The surface this binder covers is a short helical stretch with its adjoining loops, where two tyrosines and a methionine lie among lysines and a threonine. It belongs to an ArnR1-like winged helix-turn-helix domain-containing protein from Sulfolobaceae. All structures and binding outcomes here are computational predictions, and none comes from an assay.

Target sequence: MMSNMGIRRERIEIIYIILNGCKEGSKKTKLMYSSGLNYQVFMRYISELENLGLIKFENGSYFLTEKGEKTLELITEYMKTRNRLMEMRRYLSELLKS

Starting binder, a 67-residue minibinder: DELDALIARATEAIRATKNPDIKDDLKDALELIKELKRSQGSISDEELKNKIRFFSNMIRELEKASQ

The two are predicted to dock like this:
């Protein structure tokens, strides 16, 4: 649940941003900038994604592995489905309120 | 101004850094900061201030990592 102090992103959304940024390869600092994460938090995500075998570091850039490509595809479909369900719930809520 | 100061700070950090990986990271950050300078007229003052703070912190962390 997001707090009133700001928008807090879910872990899967952060993973999506990083994996999506790696589709054509990306420098570390560009990924960090895109994610909006501070250095320490960003490096934790990078380490986790490398340990899971989703990204690899080659020639100064991060790229998706084959497993990473499939995972990004699944996360993308998950987020589309989640958004569709949220819209349906919002619409039903409007229809069913008196 | 703050963006010119940030560019100068990143440039000095690049010159002073001996770790080649950190030096490359700083060079990439400098290019992003220069892009921000070129596009600053298309964003709000609040957004600009937030992005300057973000890059300032990134440079600090990279400097610490190089020691």
């Amino acid at each position: 649940m997001m707090s009133n102090m700001g928008i807090r992103r879910e872990r899967i959304e952060i993973i999506y941003i990083i994996l999506n940024g790696c589709k054509e390869g990306s420098k570390k600092t560009k990924l960090m900038y895109s994610s909006g994460l501070n250095y320490q938090v960003f490096m934790r995500y990078i380490s986790e994604l490398e340990n899971l075998g989703l990204i690899k570091f080659e020639n100064g850039s991060y790229f998706l592995t084959e497993k990473g490509e499939k995972t990004l595809e699944l996360i993308t479909e998950y987020m589309k489905t989640r958004n569709r369900l949220m819209e349906m719930r919002r619409y039903l809520s409007e229809l069913l309120k008196s | 101004d703050e963006l010119d100061a940030l560019i100068a700070r990143a440039t000095e950090a690049i010159r002073a850094t001996k770790n080649p990986d950190i030096k490359d990271d700083l060079k990439d950050a400098l290019e992003l900061i220069k892009e921000l300078k070129r596009s600053q007229g298309s964003i709000s003052d609040e957004e600009l201030k937030n992005k300057i703070r973000f890059f300032s912190n990134m440079i600090r962390e990279l400097e610490k990592a190089s020691q």

The binder meets the target with its second and third helices. Every mutation is made in the binder, and each variant is compared with the parent sequence, meaning the best design so far.

What is the expected binding outcome of asparagine in place of Asp25, glycine in place of Ala29 and tryptophan in place of Ala65? Probably greatly diminished binding. In the parent, Asp25 forms a salt bridge with the target's Lys28, while the two alanines only graze the target's Thr29 and Tyr39. The variant has no reliable pose. Asparagine removes the charge, glycine can loosen a helix and tryptophan needs room, so any of them could be responsible.

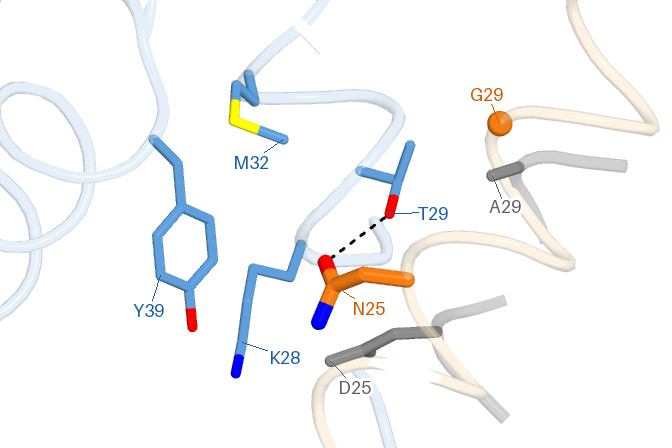
Asparagine in place of Asp25 and glycine in place of Ala29, with old side chains gray, new ones orange, and the target's Lys28, Thr29, Met32 and Tyr39 blue. Dashes in these pictures mark polar contacts in a single prediction; the text counts only contacts that most of the models share.

Does the variant with leucines in place of Asp25 and Asp28, and isoleucine in place of Glu61, gain or lose affinity? It is predicted to lose a great deal. The aspartates lie against the target's Lys27, Lys28 and Thr29, and Glu61 rests on the target's Tyr39. No dependable binding arrangement emerges. Stripping negative charge from beside two lysines is a plausible cause, though the mutations are not tested separately.

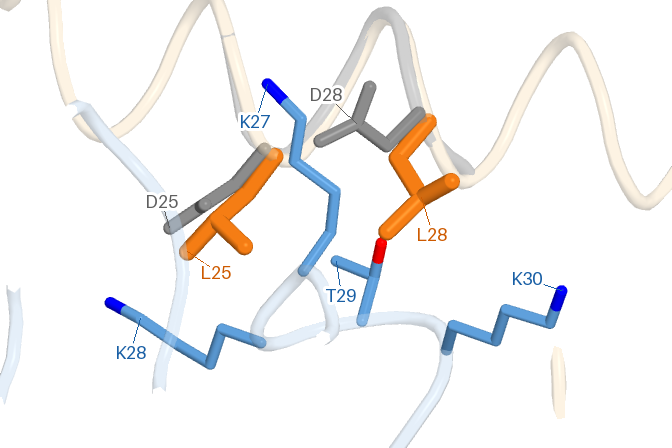
Leucines in place of Asp25 and Asp28, laid onto the parent's pose beside the target's Lys27, Lys28, Thr29 and Lys30.

Is the variant with methionine in place of Lys51 and tyrosines in place of Phe55 and Glu61 better, worse or the same for binding? Far worse, by prediction. In the parent's third helix, Lys51 hydrogen-bonds to the target's Tyr33, Phe55 packs against that same ring, and Glu61 meets the target's Tyr39. Methionine cannot make that bond, and both new tyrosines add bulk, but the pose is too uncertain to show what matters.

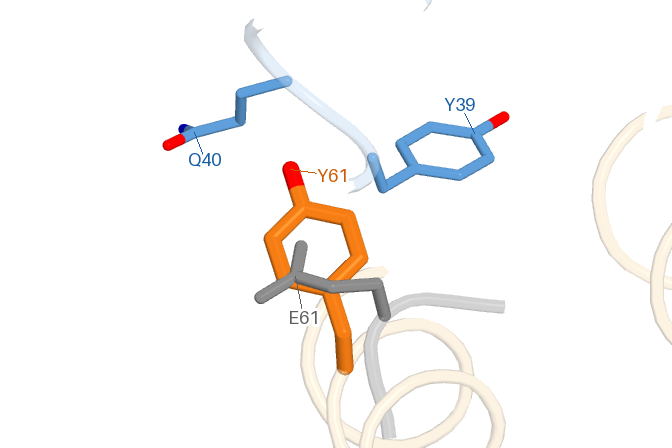
Tyrosine in place of Glu61, with the target's Tyr39 and Gln40.

Up, down or flat: how does alanine in place of Glu46 affect binding? Predicted binding is about flat. Neither side chain at this third-helix position keeps contact with the target, so the charge appears dispensable. The starting design remains the parent.

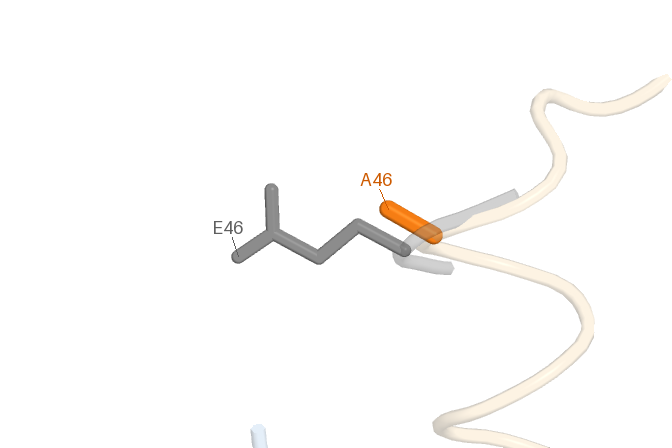
Alanine in place of Glu46, with no target residue close enough to draw.

What is the expected outcome of leucine in place of Phe55, phenylalanine in place of Leu62 and leucine in place of Ala65? Probably improved binding, and all three mutations are carried forward. Leu62 and Ala65 hardly reach the target's Tyr39. Their larger replacements both pack against it, and Phe62 also meets the target's Thr29. Leu55 keeps the contact that phenylalanine had with the target's Tyr33.

Neighbors adjust too. The binder's Asp28 gains a salt bridge with the target's Lys27, and Phe54 reaches the target's Leu37. Lys51 trades its hydrogen bond to the target's Tyr33 for packing, and Asp25 stops packing against the target's Lys28 but keeps the salt bridge. Fuller nonpolar cover around Tyr39 is a likely benefit, although this variant cannot apportion the credit.

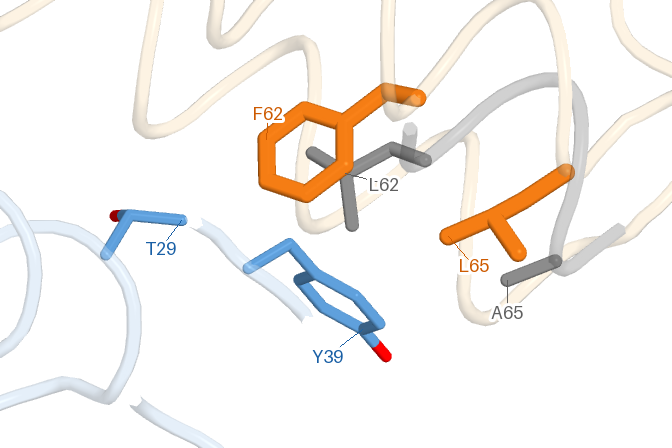
Phenylalanine in place of Leu62 and leucine in place of Ala65, with the target's Thr29 and Tyr39.

Does aspartate in place of Lys18 gain or lose affinity against this new parent? Neither; predicted affinity is roughly conserved. This loop position has no lasting target contact with either charge. The binder's Lys51 stops packing against the target's Tyr33, at no apparent cost.

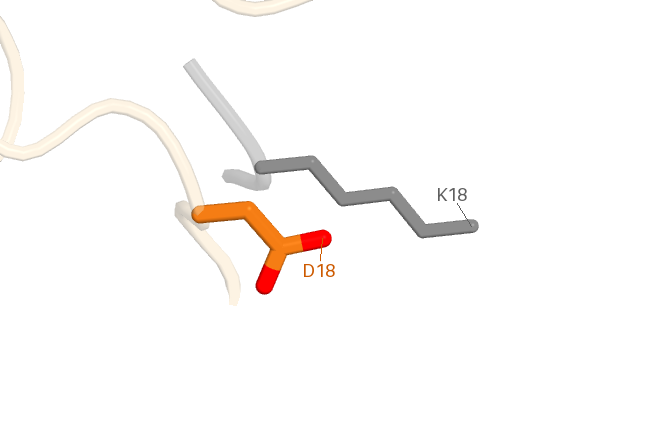
Aspartate in place of Lys18, with no target residue close enough to draw.

Is valine in place of Ile14 better, worse or the same for binding? About the same, as modelled. The mutation trims one carbon from a first-helix side chain that makes no regular contact with the target before or after.

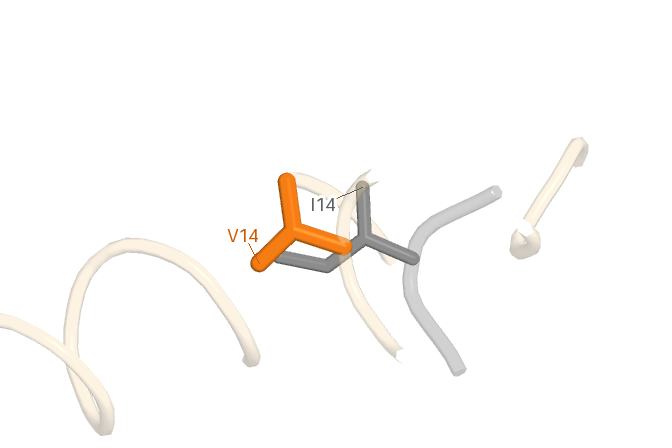
Valine in place of Ile14, with no target residue close enough to draw.

Does serine in place of Ala29 send binding up, down or leave it flat? The prediction is roughly flat. Like alanine, serine is small and only brushes the target's Thr29. The binder's Phe62 picks up the target's Met32, while Asp28 loses its salt bridge with the target's Lys27. The parent keeps alanine.

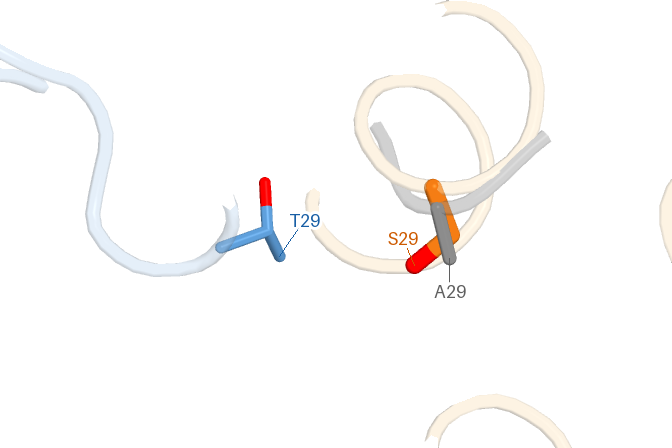
Serine in place of Ala29, with the target's Thr29.

What is the expected outcome of glutamine in place of Ala29? Probably diminished binding. The longer side chain still only skims the target's Thr29. The binder's Lys51 stops packing against the target's Tyr33, but the same loss was harmless with Asp18, so the contacts do not explain the decline. Since serine is tolerated, the position may simply have little room.

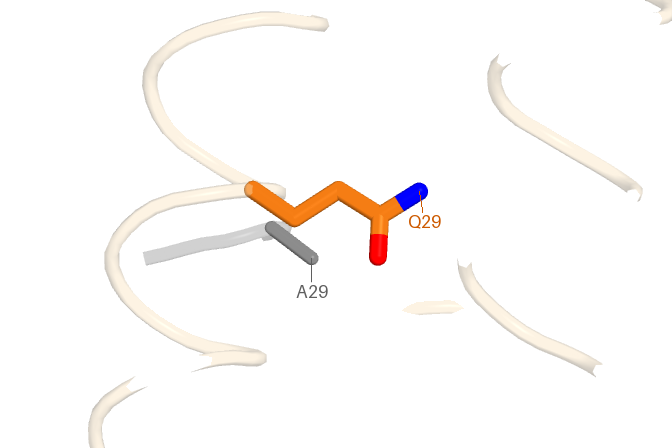
Glutamine in place of Ala29, with no target residue close enough to draw.

Does the variant with phenylalanine in place of Met58 gain or lose affinity? It loses heavily in the prediction. Met58, on the third helix, fits against the target's Thr29, Met32 and Tyr33. Phenylalanine keeps Thr29 and Met32 but misses Tyr33, and the binder's Phe54 loses the target's Leu37. Both side chains are hydrophobic, so shape is the likely issue: flexible methionine can follow a surface that a rigid ring cannot.

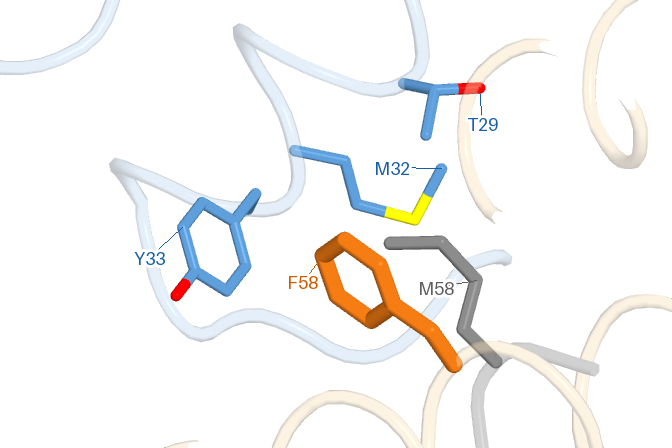
Phenylalanine in place of Met58, with the target's Thr29, Met32 and Tyr33.

Is valine in place of Thr17 better, worse or the same for binding? Better, by prediction, and this variant becomes the parent sequence. Neither residue at this loop position holds contact with the target, yet the binder's Glu61 gains a hydrogen bond to the backbone of the target's Tyr39. Valine resembles threonine with a methyl replacing the hydroxyl, and it may settle the binder's own packing. The contacts do not show how the effect travels.

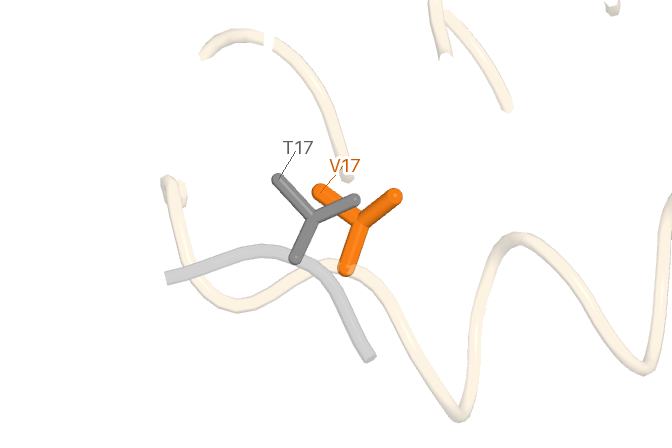
Valine in place of Thr17, with no target residue close enough to draw.

Up, down or flat: what happens with asparagine in place of Leu36, tyrosine in place of Phe54 and tryptophan in place of Leu55? Predicted binding goes sharply down. Asn36 hydrogen-bonds to the target's Tyr33, which leucine only grazed, and Trp55 packs on that ring as Leu55 did. Phe54 covers the target's Met32, Tyr33, Gly36 and Leu37. Tyr54 still packs on Tyr33 and Gly36, but meets Met32 and Leu37 through hydrogen bonds to their backbone.

The binder's Asp25 and Lys51 also gain hydrogen bonds, to the target's Thr29 and Tyr33. However, Met58 comes away from those same target residues, and Glu61 loses its backbone bond. The added polar contacts seem a poor exchange for close nonpolar packing, perhaps because polar groups must shed water to make them.

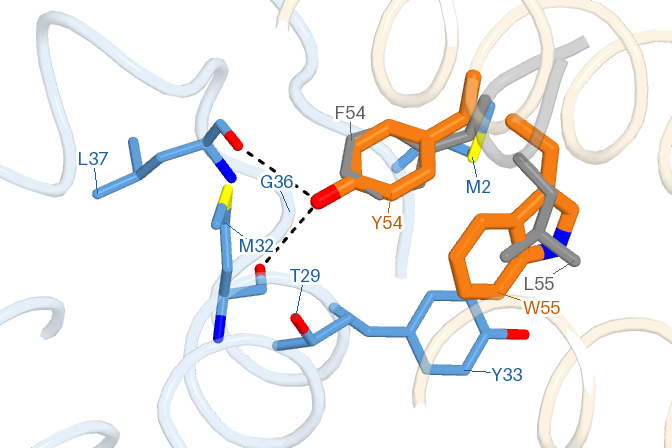
Tyrosine in place of Phe54 and tryptophan in place of Leu55, with the target's Met2, Thr29, Met32, Tyr33, Gly36 and Leu37.

What is the expected outcome of arginine in place of Lys51? Probably little change in binding. In this parent, lysine scarcely reaches the target's Tyr33. Arginine keeps the positive charge and packs against the ring, but the contact brings no evident benefit, and lysine stays.

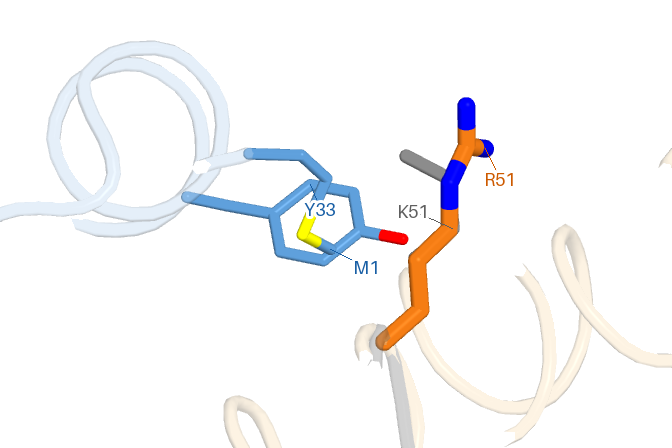
Arginine in place of Lys51, with the parent laid onto the new pose beside the target's Met1 and Tyr33.

Does valine in place of Leu36 gain or lose affinity? Neither; computed affinity is about conserved. Both side chains at this second-helix position touch the target's Tyr33 only lightly. The binder's Lys51 regains its hydrogen bond to that tyrosine, again suggesting that its contacts count for little. The parent keeps leucine.

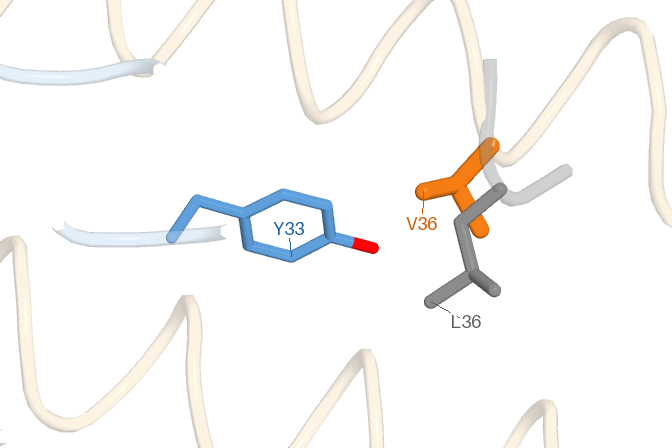
Valine in place of Leu36, with the target's Tyr33.

Is the variant with glutamate in place of Asp25, tryptophan in place of Leu36 and asparagine in place of Phe54 better, worse or the same? Far worse in predicted binding, with no trustworthy pose. Glutamate keeps the charge that pairs with the target's Lys28 but lengthens its reach, and tryptophan adds bulk near the target's Tyr33. Small, polar asparagine is unlikely to replace Phe54's broad packing. Any of these could contribute.

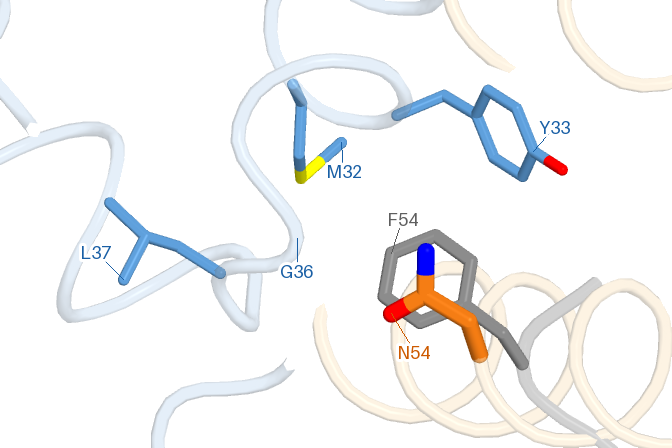
Asparagine in place of Phe54, with the target's Met32, Tyr33, Gly36 and Leu37.

Does binding go up, down or stay flat with methionine in place of Phe54, glycine in place of Leu55 and glutamine in place of Phe62? Far down, as modelled. Met54 keeps the target's Tyr33 and Gly36 but gives up Met32 and Leu37. Gly55 has no side chain to lay against the target's Tyr33. Gln62 only brushes the target's Lys28 and Tyr39, where phenylalanine packed on Thr29 and Tyr39. The binder's Asn57 gains packing with the target's Asn38 and takes over from Glu61 in bonding to Tyr39's backbone, which apparently cannot offset so much lost hydrophobic contact.

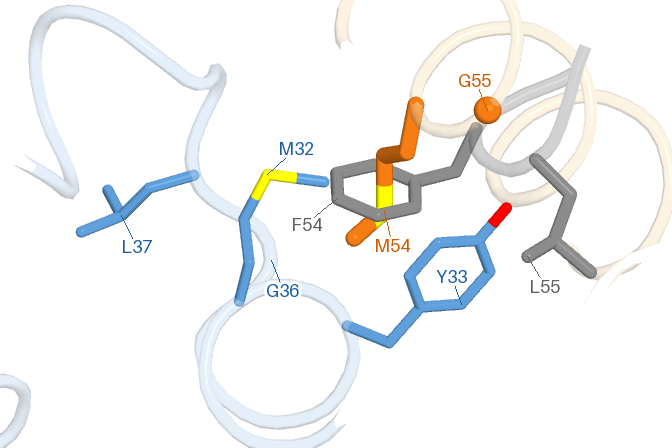
Methionine in place of Phe54 and glycine in place of Leu55, with the target's Met32, Tyr33, Gly36 and Leu37.

What is the expected outcome of asparagine in place of Asp28, methionine in place of Leu32 and lysine in place of Glu61? Probably diminished binding. Asn28 and Met32 keep their predecessors' contacts and add the target's Lys27 and Lys30, respectively. Lys61 still packs on the target's Tyr39 but lacks the hydrogen bond to its backbone. That loss, or a more positive binder facing the target's lysines, may outweigh the extra packing.

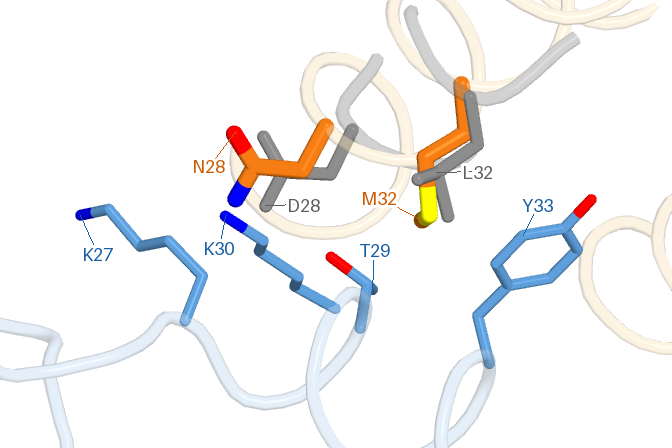
Methionine in place of Leu32 and asparagine in place of Asp28, with the target's Lys27, Thr29, Lys30 and Tyr33.

Does leucine in place of Phe62 gain or lose affinity? It is predicted to lose affinity. Leucine, the original residue here, packs against the target's Tyr39 but falls short of Thr29, and the binder's Glu61 loses its backbone hydrogen bond. This lone reversal shows that Phe62 contributes in the parent, probably because its ring spans both target residues.

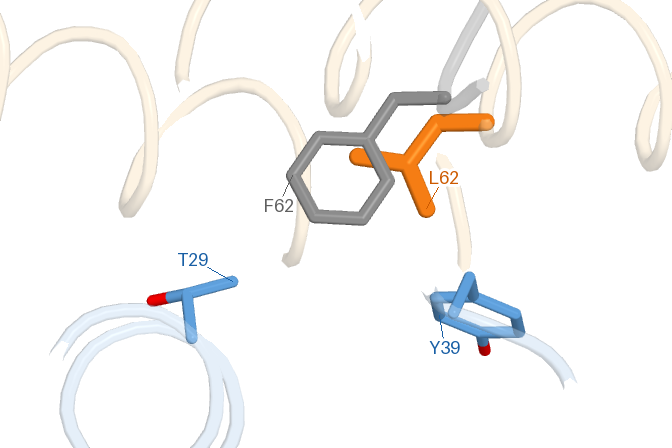
Leucine in place of Phe62, with the target's Thr29 and Tyr39.

The best design overall carries Val17, Leu55, Phe62 and Leu65. It is predicted to bind far better than the starting design, with a confidently modelled interface.

Final sequence: DELDALIARATEAIRAVKNPDIKDDLKDALELIKELKRSQGSISDEELKNKIRFLSNMIREFEKLSQ

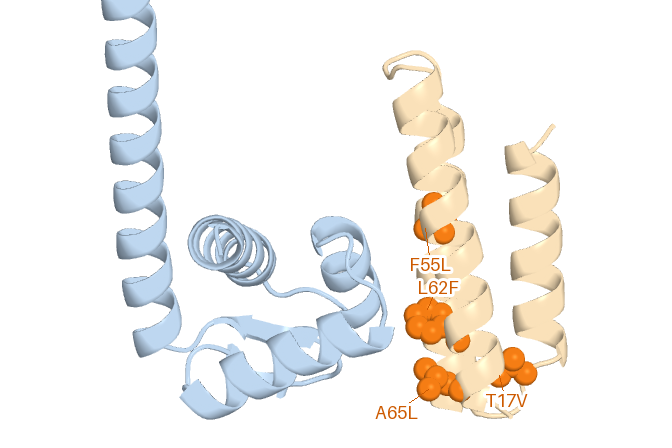
The final complex, with the target pale blue, the binder pale orange and the side chains that differ from the start as orange spheres.

For this target, the predictions favor a closely fitted hydrophobic face on the binder's third helix. Phe54 covers the target's Met32, Tyr33, Gly36 and Leu37, flexible Met58 fits against its Thr29, Met32 and Tyr33, and aromatic Phe62 spans its Thr29 and Tyr39. The binder's Leu32 and Leu55 add cover on Tyr33, and Leu65 on Tyr39. Single mutations support the choices at 58 and 62, while the rest are inferred from contacts and combined changes.

Around that face, the predictions favor keeping the binder's acidic residues: Asp25 pairs with the target's Lys28, Asp28 rests on its Thr29, and Glu61 bonds to the backbone of its Tyr39. They also favor a small residue at binder position 29 and valine at 17, away from the interface. They disfavor phenylalanine at 58, leucine at 62, glutamine at 29, and combinations that remove the acidic side chains or trade nonpolar packing for polar contacts.